The target is a YlbF family regulator from Bacillota.

Target sequence: MESFEVKVEKQLQVIYRKLEQTGLKERIQLAKEELNKDDVAFSLINQYNQLSQNPYDKAFQKVRLELFANPTFARYQTLLNEESALILEINHRLSKLTKKGNCHENH

Starting nanobody, numbered sequentially: QVQLQESGGGLVQPGGSLRLSCAASGSFSGLLAMGWYRQPPGKQREWVATINNAGITHYADSVKGRFAISRDNAKNTVYLQMNDLKPEDTAVYYCNANFVDPQSWGQGTQVTVSS

Structure prediction before any mutation:
């Protein structure tokens, strides 16, 4: 009969394999490579870093909007957000498994 | 996230040279670029140079031809070779590591160019 810890480890391995099968890490790497070649995106990144000490300045706010609207930067950021959301969902499911029998926990 | 430690700053005469180093440690997953920024006395921080993961370099106009950024991936260290230094290059120099969001900054190293 399997221990609780072995059952948890098996669930982690299944989830990890599904994450790899979605190709998310490869999609992130490809988006990063496209971003590295985008001189406009990096010009905006450099300006963002230069101005970030004054976050309420209109020049910074304009650069921030332009950077986050840049297609290659936005695609990369979107994929990173998808990865973070998946990791949070995995951790949430694991937390529920360690709290056996709590059927009233809000999901 | 990475921790960054700058070194190599100091006092130098005009026309002299310095080499700044930025040693990085920690997790490099997601790192896009590393770069140098500087804050002159009484002024806002300004961009100096960037090197991205593809090895592409860019420079501010004020330093082109005088400064060279490079990276040693085996040592996780970025360098800024500064030649033909001028009094206007006087600033605290900061290393930056860009992971899109968040970014990491070093503590800074003082460069003073004076007679």
């Amino acid at each position: 009969m399997e221990s609780f810890e072995v059952k948890v480890e098996k669930q982690l391995q299944v989830i990890y394999r599904k994450l790899e099968q979605t190709g998310l890490k490869e999609r992130i790497q490809l988006a990063k490579e496209e971003l590295n070649k985008d001189d406009v995106a990096f010009s905006l990144i450099n300006q963002y870093n230069q101005l970030s000490q004054n976050p309420y300045d209109k020049a910074f706010q304009k650069v921030r909007l332009e950077l986050f609207a840049n297609p290659t930067f936005a695609r990369y950021q979107t994929l990173l957000n998808e990865e973070s959301a998946l990791i949070l969902e995995i951790n949430h499911r694991l937390s529920k498994l360690t709290k056996k029998g709590n059927c009233h926990e809000n999901h | 996230q990475v921790q960054l430690q700058e070194s190599g700053g100091g006092l130098v005469q005009p026309g002299g040279s310095l080499r700044l180093s930025c040693a990085a440690s920690g997790s490099f997953s997601g790192l896009l670029a590393m770069g140098w920024y500087r804050q002159p006395p009484g002024k806002q921080r300004e961009w100096v140079a960037t090197i991205n993961n593809a090895g592409i370099t860019h420079y501010a106009d004020s330093v082109k031809g005088r400064f060279a950024i490079s990276r040693d991936n085996a040592k996780n260290t970025v360098y800024l070779q500064m030649n033909d230094l001028k009094p206007e290059d006087t600033a605290v120099y900061y290393c930056n590591a860009n992971f899109v969001d968040p970014q990491s900054w070093g503590q800074g190293t003082q460069v003073t160019v004076s007679s």

Every structure and binding outcome here is computed rather than measured.

## Variant 1

Binder Asn98 goes to Gln and Asp101 to Gly, both in CDR3. Asn98 grazes target Ile45 and Asn49, while Asp101 has no steady contact.

Flag on this pair: predicted affinity gain. Gln98 packs against Ile45 and hydrogen-bonds to Asn49, plausibly thanks to its longer reach. Gly101 makes no lasting contact but could matter indirectly. Both enter the baseline.

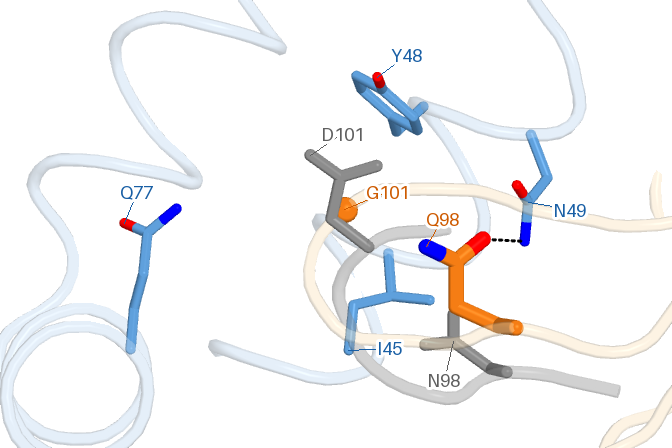
Asn98 to Gln and Asp101 to Gly near target Ile45, Tyr48, Asn49 and Gln77, with old side chains gray, new ones orange and target residues blue. In every panel, a dashed line is a polar contact in that particular model; the discussion ignores those that don't recur across predictions.

## Variant 2

Binder Leu31 (CDR1) goes to Ile and His58 (CDR2) to Leu. Leu31 brushes target Lys32, and His58 hydrogen-bonds to target Asp39.

In terms of predicted binding, this variant is superior to the baseline. Ile31 still only brushes Lys32, but Leu58 lies against target Phe42 and Asn46. The pose shifts: binder Thr50 and Ile56 gain packing on Phe42, while binder Ala33 and Tyr37 lose contacts. Nonpolar cover for the aromatic ring may outweigh the lost hydrogen bonds. Both mutations carry forward.

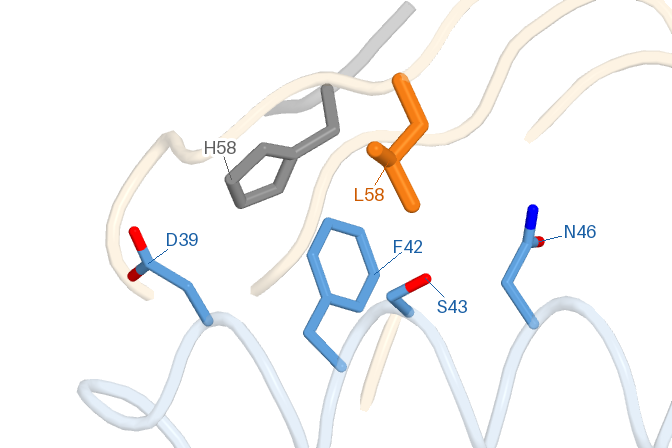
His58 to Leu beside target Asp39, Phe42, Ser43 and Asn46.

## Variant 3

Binder Thr57 (CDR2) goes to Ile and Gln103 (CDR3) to Ser. Thr57 skims target Phe42, while Gln103 rests against target Asn49 and hydrogen-bonds to its backbone.

With these in place, modelled binding stays level. Ile57 remains peripheral, and the shorter Ser103 hardly reaches Asn49, suggesting that the lost bond is dispensable. The baseline stands.

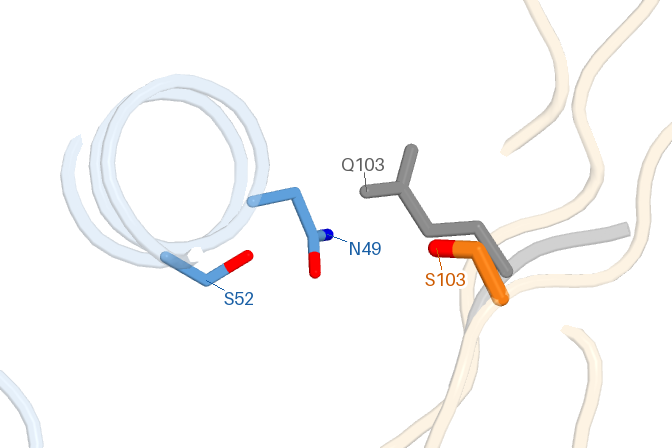
Gln103 to Ser near target Asn49 and Ser52.

## Variant 4

Binder Gly30 (CDR1) goes to His and Asn52 (CDR2) to Asp. Gly30 grazes target Lys32. Asn52 hydrogen-bonds to the backbone of target Asn36 and lies against Phe42.

As long as both are included, the binder is expected to underperform the baseline badly. No reliable pose emerges. Asp cannot donate a hydrogen bond as the Asn amide can, a possible cause, though His30 may also contribute. Neither is kept.

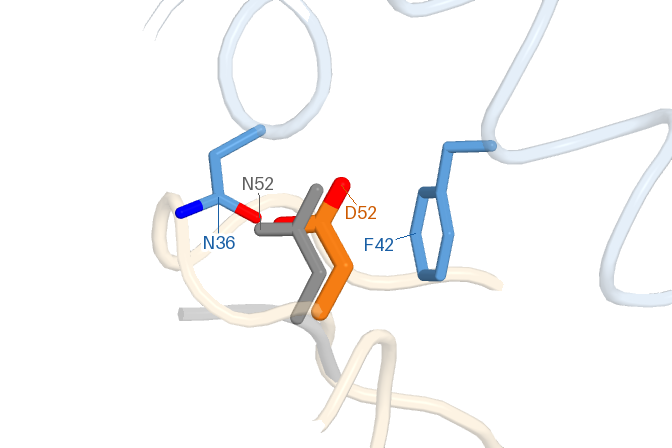
Asn52 to Asp near target Asn36 and Phe42, with the variant laid onto the earlier design's pose.

## Variant 5

Binder Ala33 (CDR1) goes to Val and Asn52 to Gln. Ala33 sits at the fringe of target Phe42, and Asn52 bridges that ring and the target's Asn36 backbone.

Flag on these mutations: large predicted affinity loss. The binder finds no convincing placement. Gln retains the amide but extends it by a carbon, so exact reach may matter, although Val33 is not ruled out. Both are dropped.

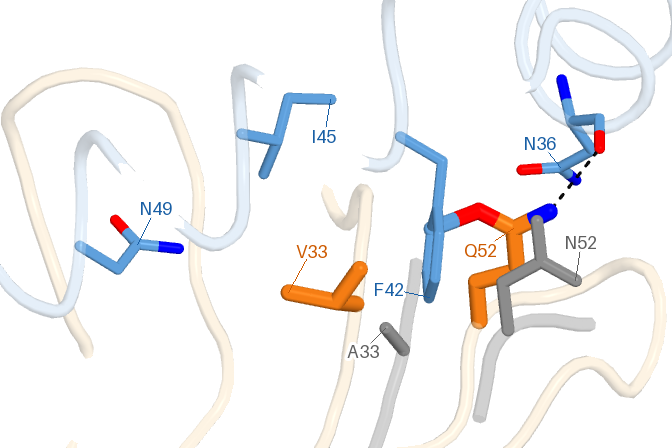
Asn52 to Gln and Ala33 to Val with target Asn36, Phe42, Ile45 and Asn49.

## Variant 6

Binder Leu32 (CDR1) goes to Thr and Val100 (CDR3) to Leu. Leu32 packs against target Lys32 and Leu35, and Val100 against target Phe73 and Tyr76.

For target binding, this variant is computed to be inferior to the baseline. Leu100 meets target Tyr48, Leu67, Phe68 and Phe73, but Thr32 only brushes target Ile45, and binder Thr50 loses its packing on target Asn46. Giving up Leu32's nonpolar bulk plausibly costs more than Leu100 returns. The baseline stands.

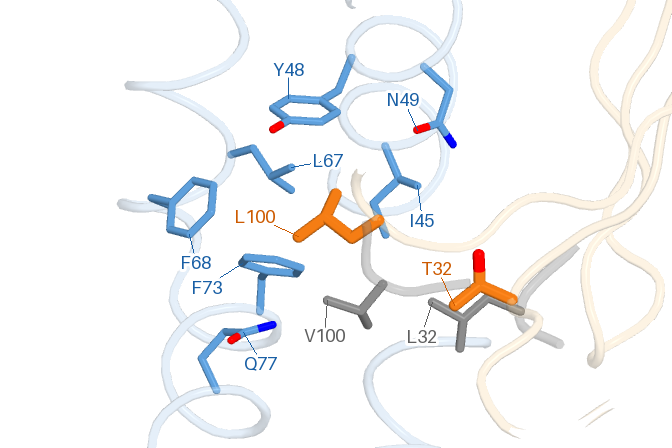
Val100 to Leu and Leu32 to Thr among target Ile45, Tyr48, Asn49, Leu67, Phe68, Phe73 and Gln77.

## Variant 7

Binder Asn53 goes to Gly and Ile56 to Arg, both in CDR2. Asn53 leans on target Asn36, and Ile56 on target Phe42.

With this pair in place, predicted binding rises. Arg56 keeps the Phe42 contact, lies along target Lys37, hydrogen-bonds to its backbone and forms a salt bridge with target Asp39. Gly53 largely withdraws from Asn36, against which binder Asn52 now packs. Arginine's long stem and positive tip seem suited to neighbouring aromatic and acidic residues, though Gly53 may share the credit. Both join the baseline.

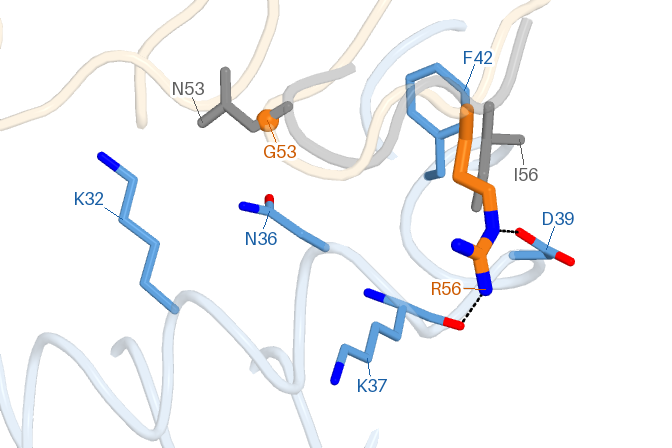
Ile56 to Arg and Asn53 to Gly with target Lys32, Asn36, Lys37, Asp39 and Phe42.

## Variant 8

Binder Ser29 (CDR1) and Thr50 (CDR2) each go to Phe. Ser29 has no stable contact, while Thr50 packs against target Phe42 and Asn46 and hydrogen-bonds to the latter.

With both included, the binder is expected to fall far short of the baseline. Phe29 reaches target Leu80 and Glu83, but Phe50 retains only Phe42, and binder Gln103 loses hold of target Asn49 and Ser52. A bulky ring without a hydroxyl probably fits poorly at position 50. Neither is kept.

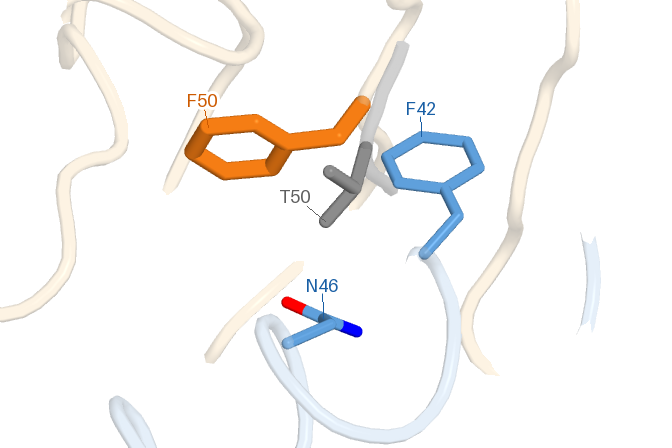
Thr50 to Phe beside target Phe42 and Asn46.

## Variant 9

Binder Gly55 (CDR2) goes to Asp and Val100 to Ala. Gly55 makes no lasting contact, and Val100 rests on target Phe73.

Flag on this pair: affinity predicted to be unchanged. Asp55 also stays unengaged, and Ala100 still meets Phe73, so a small side chain apparently suffices there. The baseline stands.

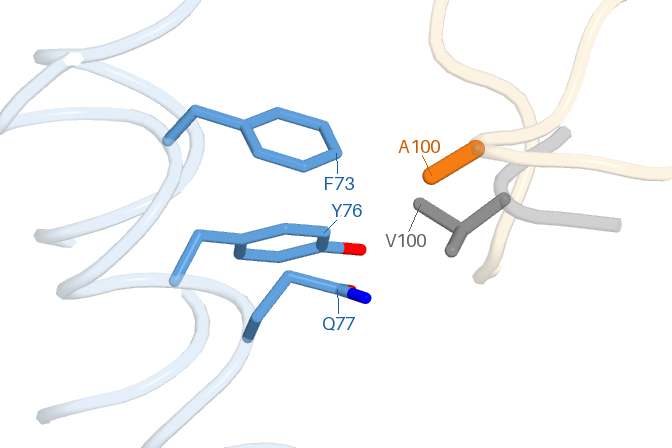
Val100 to Ala near target Phe73, Tyr76 and Gln77.

## Variant 10

Binder Phe28 (CDR1) goes to Glu and Asn52 to Met. Phe28 skims target Lys32, while Asn52 sits against target Asn36 and Phe42 and bonds to the Asn36 backbone.

In terms of modelled binding, this variant is far inferior to the baseline. Its pose is unresolved. Met cannot reproduce the amide's hydrogen bond, though losing Phe28 might also unsettle CDR1. Both are dropped.

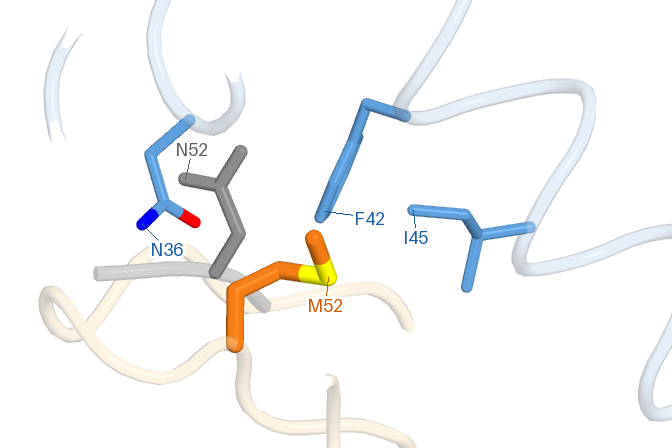
Asn52 to Met with target Asn36, Phe42 and Ile45.

## Variant 11

Binder Ala33 goes to Leu and Phe99 (CDR3) to Ser. The old residues only graze target Phe42 and Asn49, respectively.

With these in place, computed binding holds steady. Leu33 packs against target Phe42, Ile45 and Asn46, and the Ser99 backbone hydrogen-bonds to Asn49. Binder Gln98 loses a hydrogen bond to Asn46, so gains and losses may cancel. Room for Leu33 also points suspicion toward Gln52 in variant 5. Neither is kept.

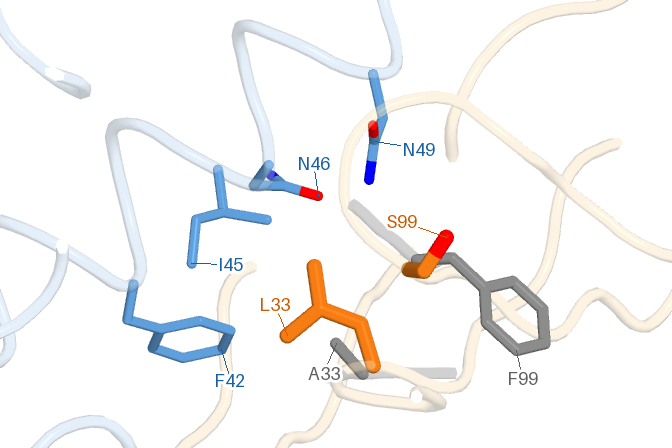
Ala33 to Leu and Phe99 to Ser with target Phe42, Ile45, Asn46 and Asn49.

## Variant 12

Binder Ile31 goes to Glu and Thr57 to Phe. Ile31 hydrogen-bonds through its backbone to target Lys32, and Thr57 brushes target Phe42.

As long as both are included, the binder is expected to track the baseline closely. Glu31 keeps the backbone bond without forming a salt bridge, and Phe57 stays marginal. Neither side chain appears to contribute much, and the baseline stands.

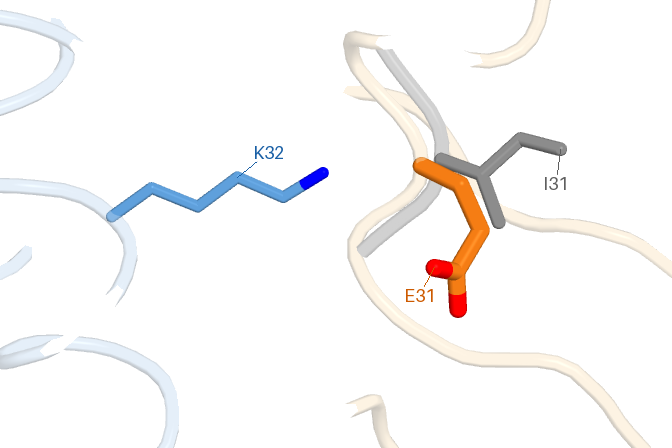
Ile31 to Glu beside target Lys32.

## Variant 13

Binder Ala54 (CDR2) goes to Ser and Phe99 to Asn. Ala54 rests against target Asn36, and Phe99 skims target Asn49.

Flag on these mutations: no predicted change in affinity. Ser54 adds a hydrogen bond to the Asn36 backbone, and the Asn99 backbone bonds to Asn49. Binder Thr50 and Gln98 each lose a contact with target Asn46, perhaps offsetting this. Neither carries forward.

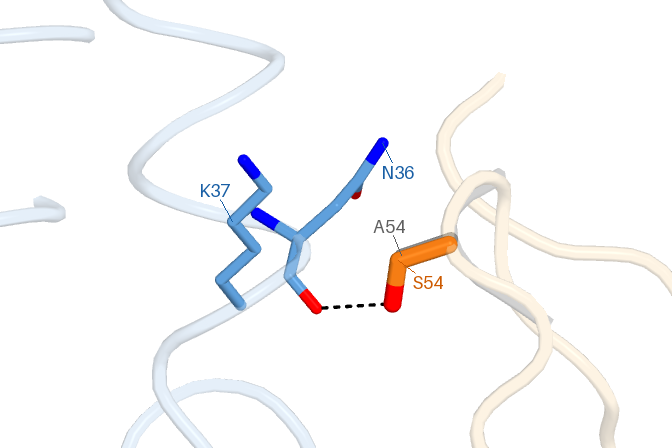
Ala54 to Ser near target Asn36 and Lys37.

## Variant 14

Binder Asn52 goes to Val and Gln103 to His. Asn52 bonds to the target's Asn36 backbone and touches Phe42, while Gln103 hydrogen-bonds to target Ser52 and the Asn49 backbone.

For predicted binding, this variant sits far below the baseline. The pose moves. Val52 packs against Asn36 and Phe42 without the hydrogen bond, and His103 only brushes target Tyr48 and Asn49. Since Ser103 was tolerated earlier, losing Asn52 is the likelier cause. Both are dropped.

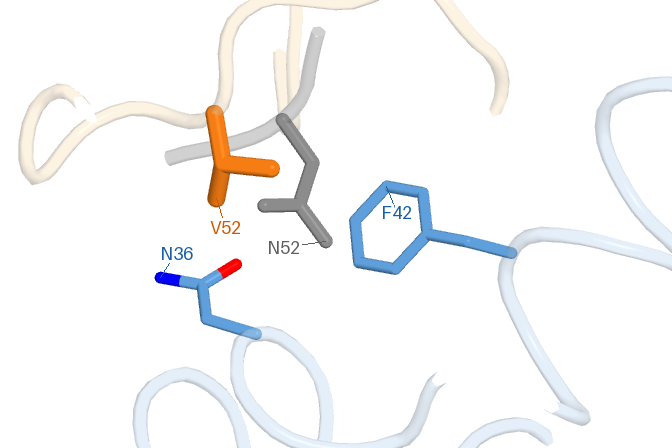
Asn52 to Val beside target Asn36 and Phe42.

## Variant 15

Binder Leu58 goes to Val and Val100 to Ile. Leu58 covers target Phe42 and Asn46, and Val100 touches target Phe73.

With both in place, modelled binding stays level. Val58 keeps only Phe42, while Ile100 packs against target Tyr48, Phe68 and Phe73 and bonds to Tyr48 through its backbone. The changes may balance, or extra bulk at 100 may simply add little. The baseline stands.

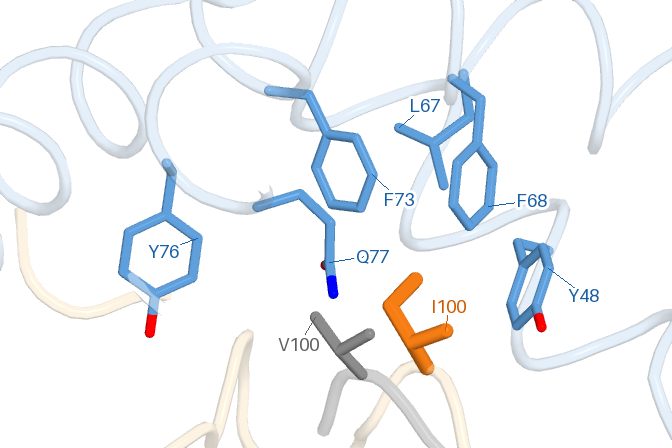
Val100 to Ile among target Tyr48, Leu67, Phe68, Phe73, Tyr76 and Gln77.

## Variant 16

Binder Gly30 goes to Ser and Ile31 back to Leu. Gly30 grazes target Lys32, to which the Ile31 backbone hydrogen-bonds.

Carrying both, the binder is expected to keep pace with the baseline. Leu31 preserves the bond, and Ser30 skims target Lys32 and Tyr76. The backbones of binder Phe28 and Ser29 also bond to Lys32, but these additions bring no clear predicted benefit. Neither is kept.

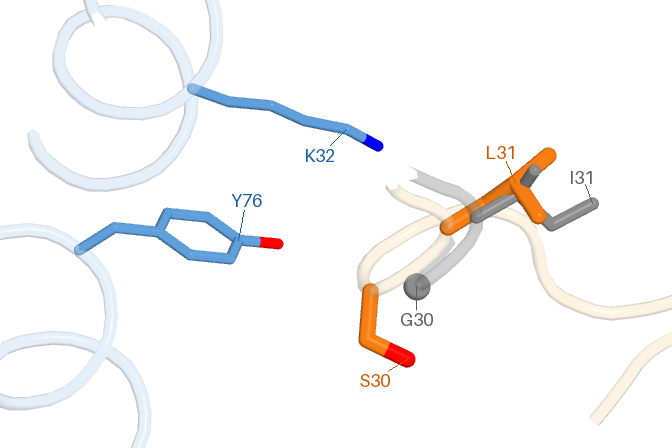
Ile31 to Leu and Gly30 to Ser near target Lys32 and Tyr76.

## What the predictions favor

The best design is variant 7, carrying Ile31, Gly53, Arg56, Leu58, Gln98 and Gly101. It has a confidently modelled interface and is predicted to bind far better than the starting nanobody.

Final sequence: QVQLQESGGGLVQPGGSLRLSCAASGSFSGILAMGWYRQPPGKQREWVATINGAGRTLYADSVKGRFAISRDNAKNTVYLQMNDLKPEDTAVYYCNAQFVGPQSWGQGTQVTVSS

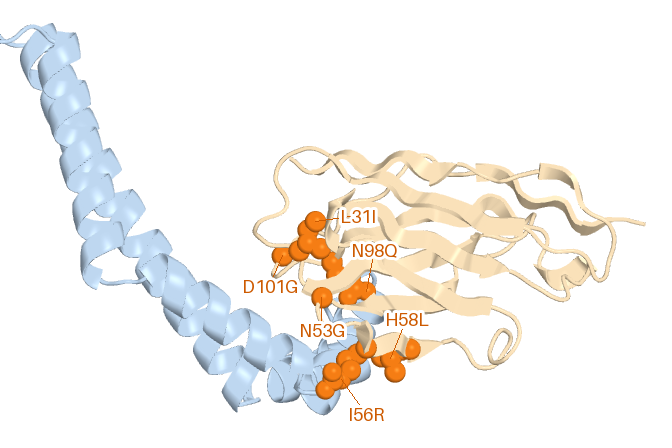
The whole final complex, with the target pale blue, the binder pale orange and side chains that differ from the start as orange spheres.

The predictions favor a CDR2 fitted around Phe42 on the target's helical surface, though paired mutations make individual roles inferences. Binder Asn52 appears central, offering a short amide to the target's Asn36 backbone: every variant replacing it fares far worse. Binder position 50 suits a small hydroxyl-bearing residue facing target Asn46, position 58 an aliphatic one against Phe42, and position 56 an arginine reaching target Asp39.

Beyond CDR2, the models favor binder Gln98 beside target Asn46 and Asn49, and Leu32 against the target's nonpolar surface. Binder position 100 accepts Ala, Val or Ile against target Phe73, and positions 31, 57 and 99 look permissive. The predictions argue against replacing Asn52, putting a bulky ring at 50, making 32 small and polar, or assuming that more contacts mean tighter binding.